# Minibinder variants against HI_1250

The target was the uncharacterized protein HI_1250 from Haemophilus influenzae.

Target sequence: MFNLKREHFRDDYLYRFYQYGDTHSKIPSNLYKVLARKLDMISASENINDLRSPPANHLELLEPKENKIYSIRVNKQYCLIFKYENNEVNNLYLDPHSYNL

Starting binder: SDVDARLDELAAELRRILAVEDANADDDDTNKLPPDVVARLRVAFAEFKRLLPGASEAKKQELRRVRRRVRFLLESQ

The two are predicted to dock like this:
Amino acid sequence: MFNLKREHFRDDYLYRFYQYGDTHSKIPSNLYKVLARKLDMISASENINDLRSPPANHLELLEPKENKIYSIRVNKQYCLIFKYENNEVNNLYLDPHSYNL
Amino acid sequence: SDVDARLDELAAELRRILAVEDANADDDDTNKLPPDVVARLRVAFAEFKRLLPGASEAKKQELRRVRRRVRFLLESQ
């Protein structure tokens, strides 16, 4: 499994939310349940294809595809973005700009 | 210890409820748990929280993310 550690996260506040449940102004309170679930889902995954399920993740390889940057949906406003290479997740962050696809 | 053993039992129940919720989550994660499941969750979590301060440091560290998941699940109900 990917077993997320601090070095896999771009931002400290997202790691602290993941590990300790610490809140932050960049995380809306209505997101807490689903964000915690999605982060745990990423951490428990063995490879990128595990994240194709459930379909609600809407797993997408972003353009330009050579950068190996993926997104999964959290809700209509937020996605989780990360680089996936060599069976590792890196630079994981929460993106509030669903319109900046 | 007896506290750690009891916490293991409670954590197993909490994880079973979380697994069911995870399996039923929709695109916008708007589904509510059935009221009897919420009641069971609140009772088990209250006991879990009452016992946790007396747990070993290793057990507290192990159970940190389960505590977080259940807290946020209940807050959303």

All structures and binding effects described here, however plausible, were computed rather than measured.

## Helix 3 and the acidic loop

R64Q changed a helix 3 arginine that lay against target Q19 and Y20. Predicted binding improved, and this mutant became the baseline. The glutamine stayed on Y20, while binder R67 gained a hydrogen bond to that tyrosine's backbone. A shorter, neutral side chain may have let the arginine-rich helix settle better.

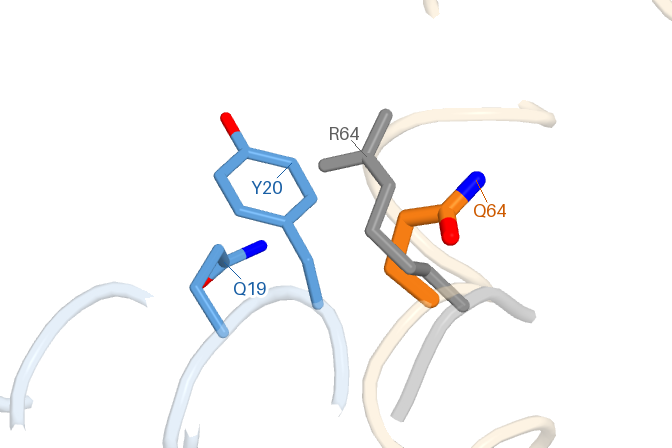
R64Q beside target Q19 and Y20, with the old side chain gray, the new one orange and target residues blue. In every panel, a dashed line is a polar contact in that particular model; the text follows the consensus of the predictions, so the two can differ.

E21D/D27E shortened a helix 1 acid paired with target K33 and lengthened a loop acid touching target A56 and R73. The pair improved predicted binding and was carried forward. Binder D21 kept its salt bridge, and E27 added one to target R73 plus a hydrogen bond to target H58. The longer reach looked useful, but this comparison could not separate the mutations.

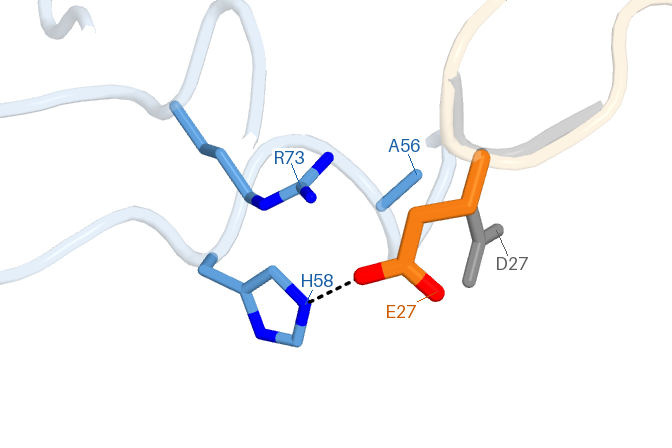
D27E with target A56, H58 and R73.

## The arginines facing target Y18, Y20 and D40

R65F replaced an arginine that hydrogen-bonded to target Y18, touched Q19 and paired with D40. Predicted binding was greatly reduced. The phenylalanine contacted only D40, suggesting that a rigid, nonpolar ring was a poor neighbor for this carboxylate.

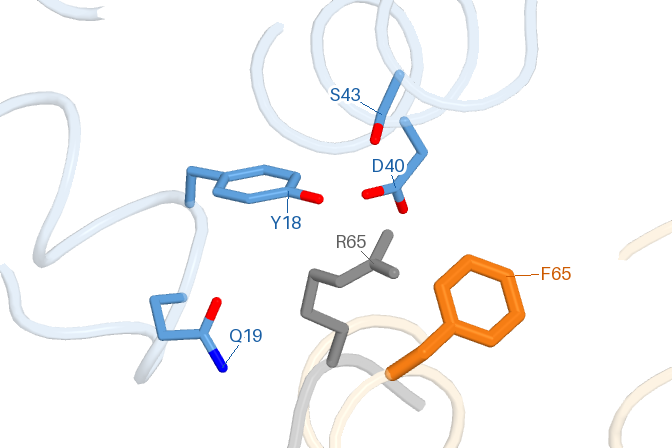
R65F among target Y18, Q19, D40 and S43.

R67Q altered the arginine bonded to the backbone of target Y20, and it reduced predicted binding. The glutamine made no lasting target contact, perhaps for lack of reach or positive charge.

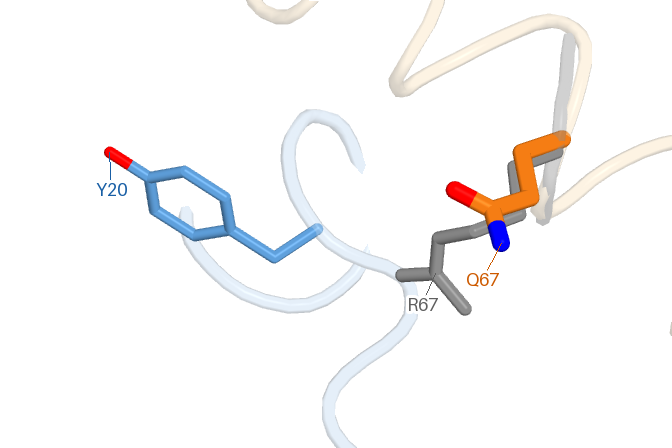
R67Q near target Y20.

In D22E/R69E, the original helix 1 aspartate rested on target R37, and the arginine lay across target A36 and R37 while pairing with D40. A large reduction in predicted binding followed. Binder E22 kept its contact, but E69 put a negative charge beside target D40. Repulsion was the likely cause, though R69E was not tested alone.

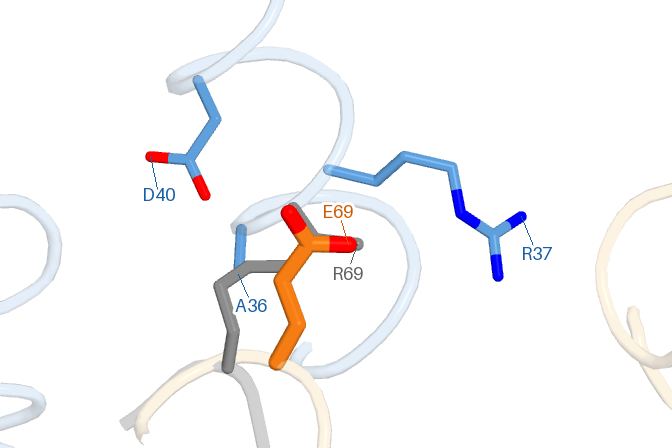
R69E with target A36, R37 and D40.

R65M/R68I removed two arginines that each contacted target Y18 and formed a salt bridge with D40. Predicted binding was essentially unchanged, and the baseline stayed. The methionine lay against target Y18, A36 and D40, and the isoleucine against target Y20 and G21. Nonpolar packing may have offset the lost charge pairs.

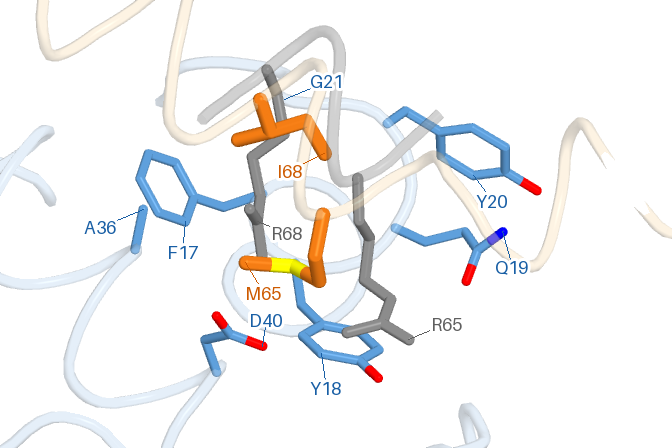
R65M/R68I with target F17 through G21, A36 and D40.

## The loop, helix 1 and the ends of helix 3

L14F/E27D/Q61E/Q64F changed a leucine outside the interface, the glutamate on target A56, H58 and R73, a glutamine grazing target Q19 and Y20, and another resting on Y20. Together they left predicted binding about the same. Binder F14 made no steady contact, F64 stayed on target Y20, and D27 nearly let go. Binder E61 formed a salt bridge with target K5, possibly balancing the loop's losses.

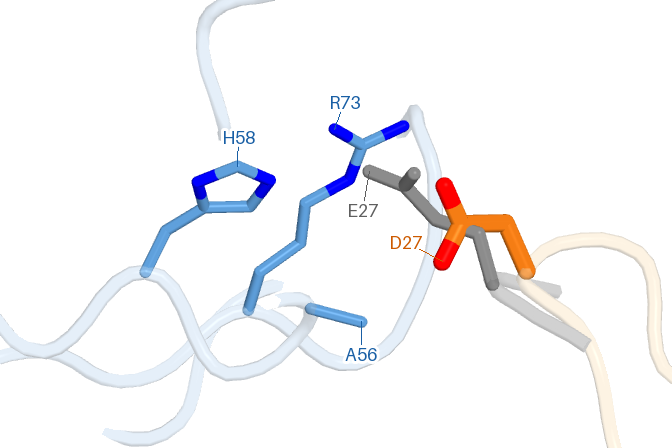
E27D beside target A56, H58 and R73.

A25D/Q64L replaced a loop alanine that skimmed target R37 and the glutamine on target Y20. Predicted binding was reduced. The leucine kept that contact, and the aspartate reached target P54 and A56, but binder D22 and E27 lost contacts. The new loop interactions may have displaced better ones.

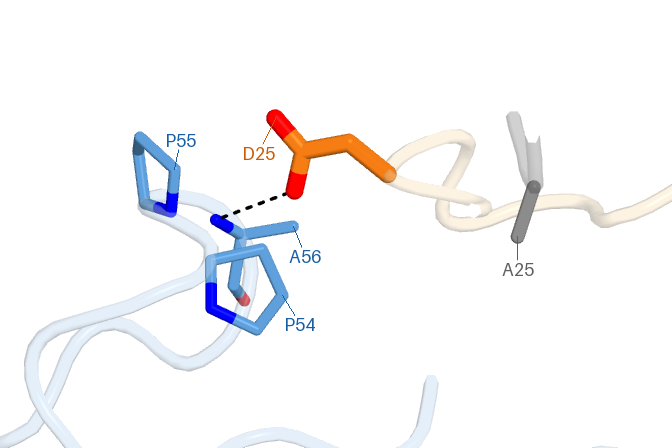
A25D near target P54, P55 and A56, with the old binder overlaid on the new pose.

D29G/Q61P/L73A/S76A changed an aspartate paired with target K33 and R37, the glutamine near target Q19, and two residues lying against K33. There was no appreciable change in predicted binding. The glycine and both alanines only brushed the target, while binder P61, Q64 and R65 gained hydrogen bonds to target Q19, which may have compensated.

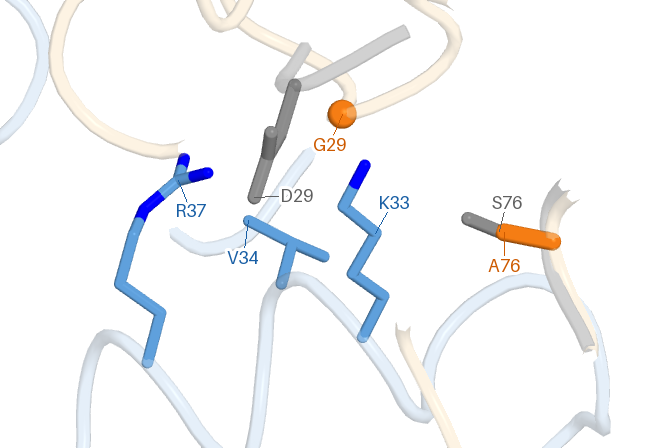
D29G/S76A with target K33, V34 and R37.

D21A/E57P removed the helix 1 partner of target K33 and a helix 3 glutamate with no stable contact. Predicted binding held about level. Neither new residue engaged the target, but binder D29 and N31 gained backbone hydrogen bonds to K33, so the salt bridge seemed replaceable.

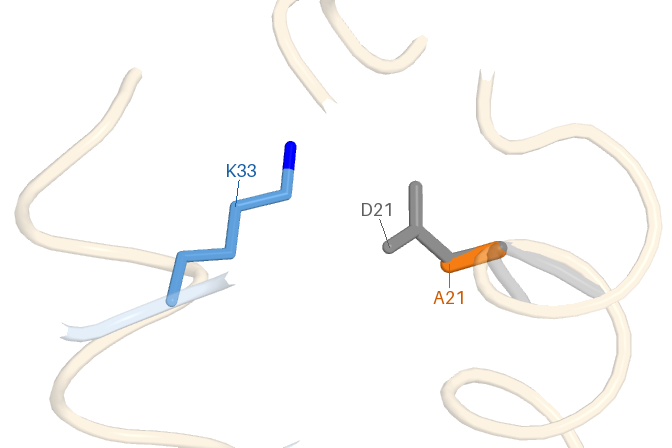
D21A near target K33.

E27D, on its own, shortened the glutamate that contacted target A56, H58 and R73. This left predicted binding effectively unchanged. The aspartate kept the A56 contact and the backbone hydrogen bond to R73, but lost the salt bridge and the H58 bond. Those extra contacts therefore probably did not explain the earlier gain from E21D/D27E.

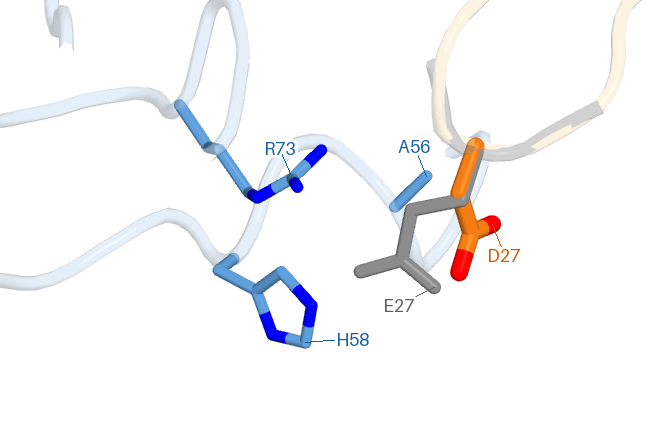
E27D with target A56, H58 and R73.

E9A/D21A/Q61E/R67K changed a noncontacting glutamate, the aspartate paired with target K33, the glutamine near target Q19, and the arginine bonded to target Y20. The mutant matched the baseline closely in predicted binding. Of the new residues, only E61 held the target, hydrogen-bonding to Q19 and Y20. The lysine lost the same bond as R67Q had, so its retained charge or the E61 contacts may have covered the loss.

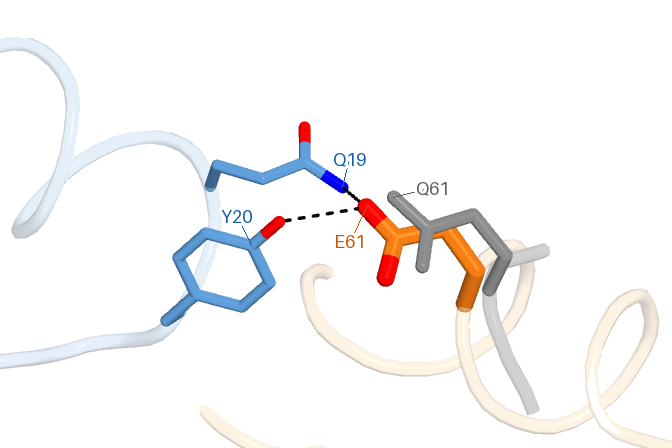
Q61E beside target Q19 and Y20.

## Helix 3 along target F17 to G21

A25N/D28E/R67F/R68W altered loop residues near target R37 and R73, the arginine bonded to target Y20, and the arginine linking target D40 with the F17 and Y18 backbone. Predicted binding was sharply reduced. Binder N25 reached target P54 and A56, and E28 kept its salt bridge. The phenylalanine had no steady contact, and the tryptophan sat on target Y20 and G21. Trading both arginines for bulky rings was a plausible cause, though no mutation was isolated.

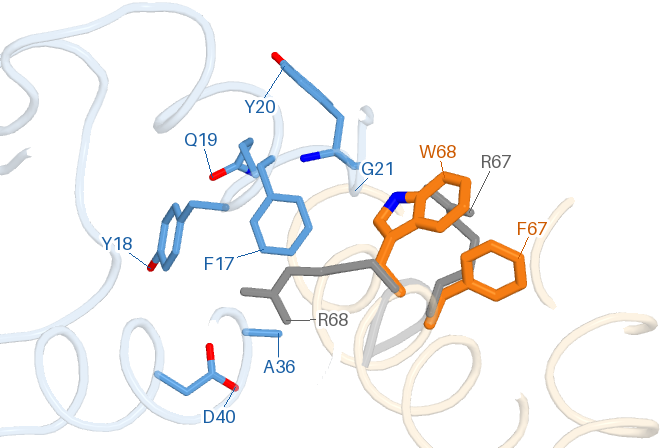
R67F/R68W with target F17 through G21, A36 and D40.

Q61P/E62A/Q64Y/S76A changed the glutamine grazing target Q19 and Y20, a noncontacting glutamate, the glutamine on Y20 and the serine on target K33. Predicted binding improved slightly, making this the baseline. The tyrosine and binder A76 kept their predecessors' contacts, and A62 made none. The P61 backbone and binder R65 hydrogen-bonded to target Q19, although R65 lost its salt bridge to target D40. A better fit around Q19 and Y20 may have helped, but no single mutation could be credited.

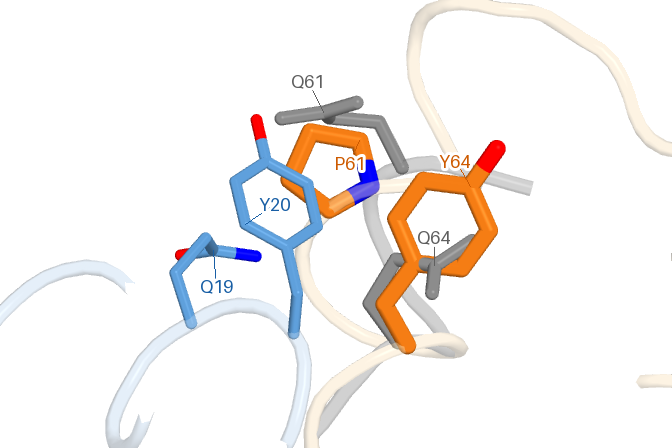
Q61P/Q64Y beside target Q19 and Y20.

E27T/Y64N/R65Q/R68S shortened the loop glutamate on target R73, the tyrosine on target Y20, and two arginines contacting target Y18, of which R68 also paired with D40. The combination greatly reduced predicted binding. The threonine disengaged and the asparagine scarcely reached the target, while the glutamine and serine still made hydrogen bonds. Those bonds apparently could not replace the lost packing and charge pairing.

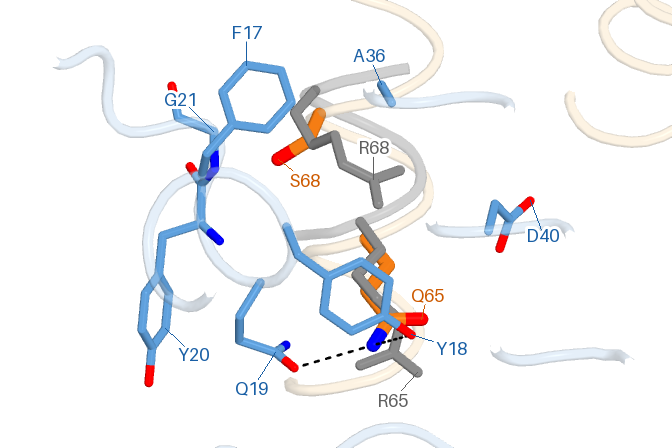
R65Q/R68S with target F17 through G21, A36 and D40.

A25F/R67M/R69W/F72L replaced two residues in marginal contact with target R37 and Y20, an arginine paired with target D40, and a phenylalanine nestled among target F17, G21, Y32, K33 and A36. Predicted binding fell far below the baseline. Binder F25 rested on target R37, and M67 remained marginal. The tryptophan made a hydrogen bond to D40 in place of the salt bridge, and the leucine reached only F17 and Y32. The lost charge, the less filled site or both probably contributed.

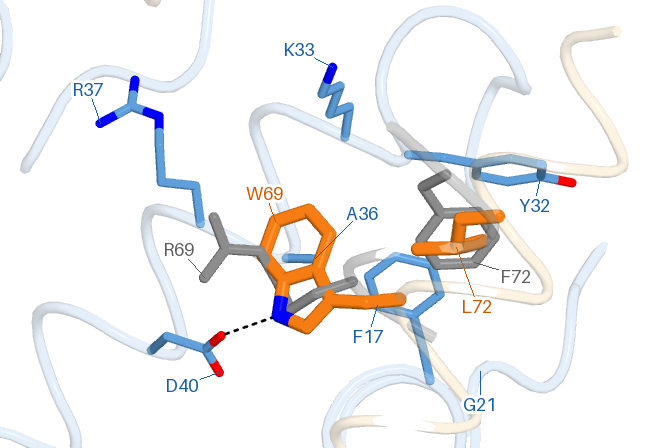
R69W/F72L among target F17, G21, Y32, K33, A36, R37 and D40.

## The whole interface

The best design carried E21D/D27E/Q61P/E62A/R64Y/S76A relative to the start. Its predicted binding was greatly improved over the starting binder, and its interface was modelled with confidence.

Final binder: SDVDARLDELAAELRRILAVDDANADEDDTNKLPPDVVARLRVAFAEFKRLLPGASEAKKPALYRVRRRVRFLLEAQ

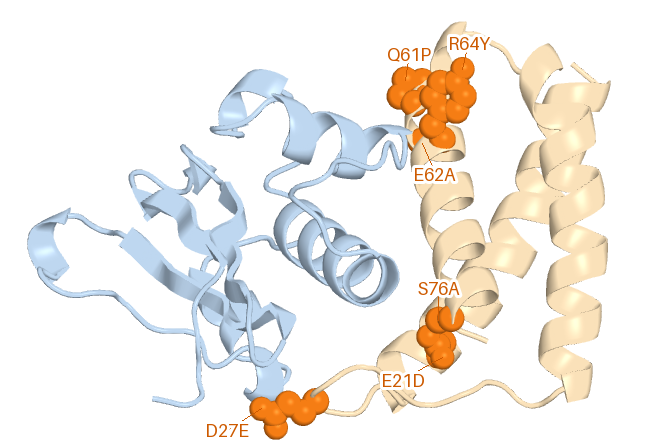
The final complex, with the target pale blue, the binder pale orange and side chains that differ from the start as orange spheres.

The predictions favored a binder helix presenting positive charge to target D40 and packing around target F17 to G21. Binder R69 and the aromatic F72 appeared central, although each was changed only alongside other mutations. Binder positions 65 and 68 accepted arginines or a methionine and isoleucine pair. Position 67 preferred arginine to glutamine and tolerated lysine in combination. At position 64, glutamine or an aromatic ring suited target Y20.

Acidic binder residues at 21 and 27 to 29 complemented target K33, R37 and R73, though several of their salt bridges seemed dispensable. The predictions disfavored phenylalanine at 65 and, within combined mutants, an acid at 69 facing target D40, bulky rings at 67 to 69, A25D with Q64L, and short polar residues across 27, 64, 65 and 68.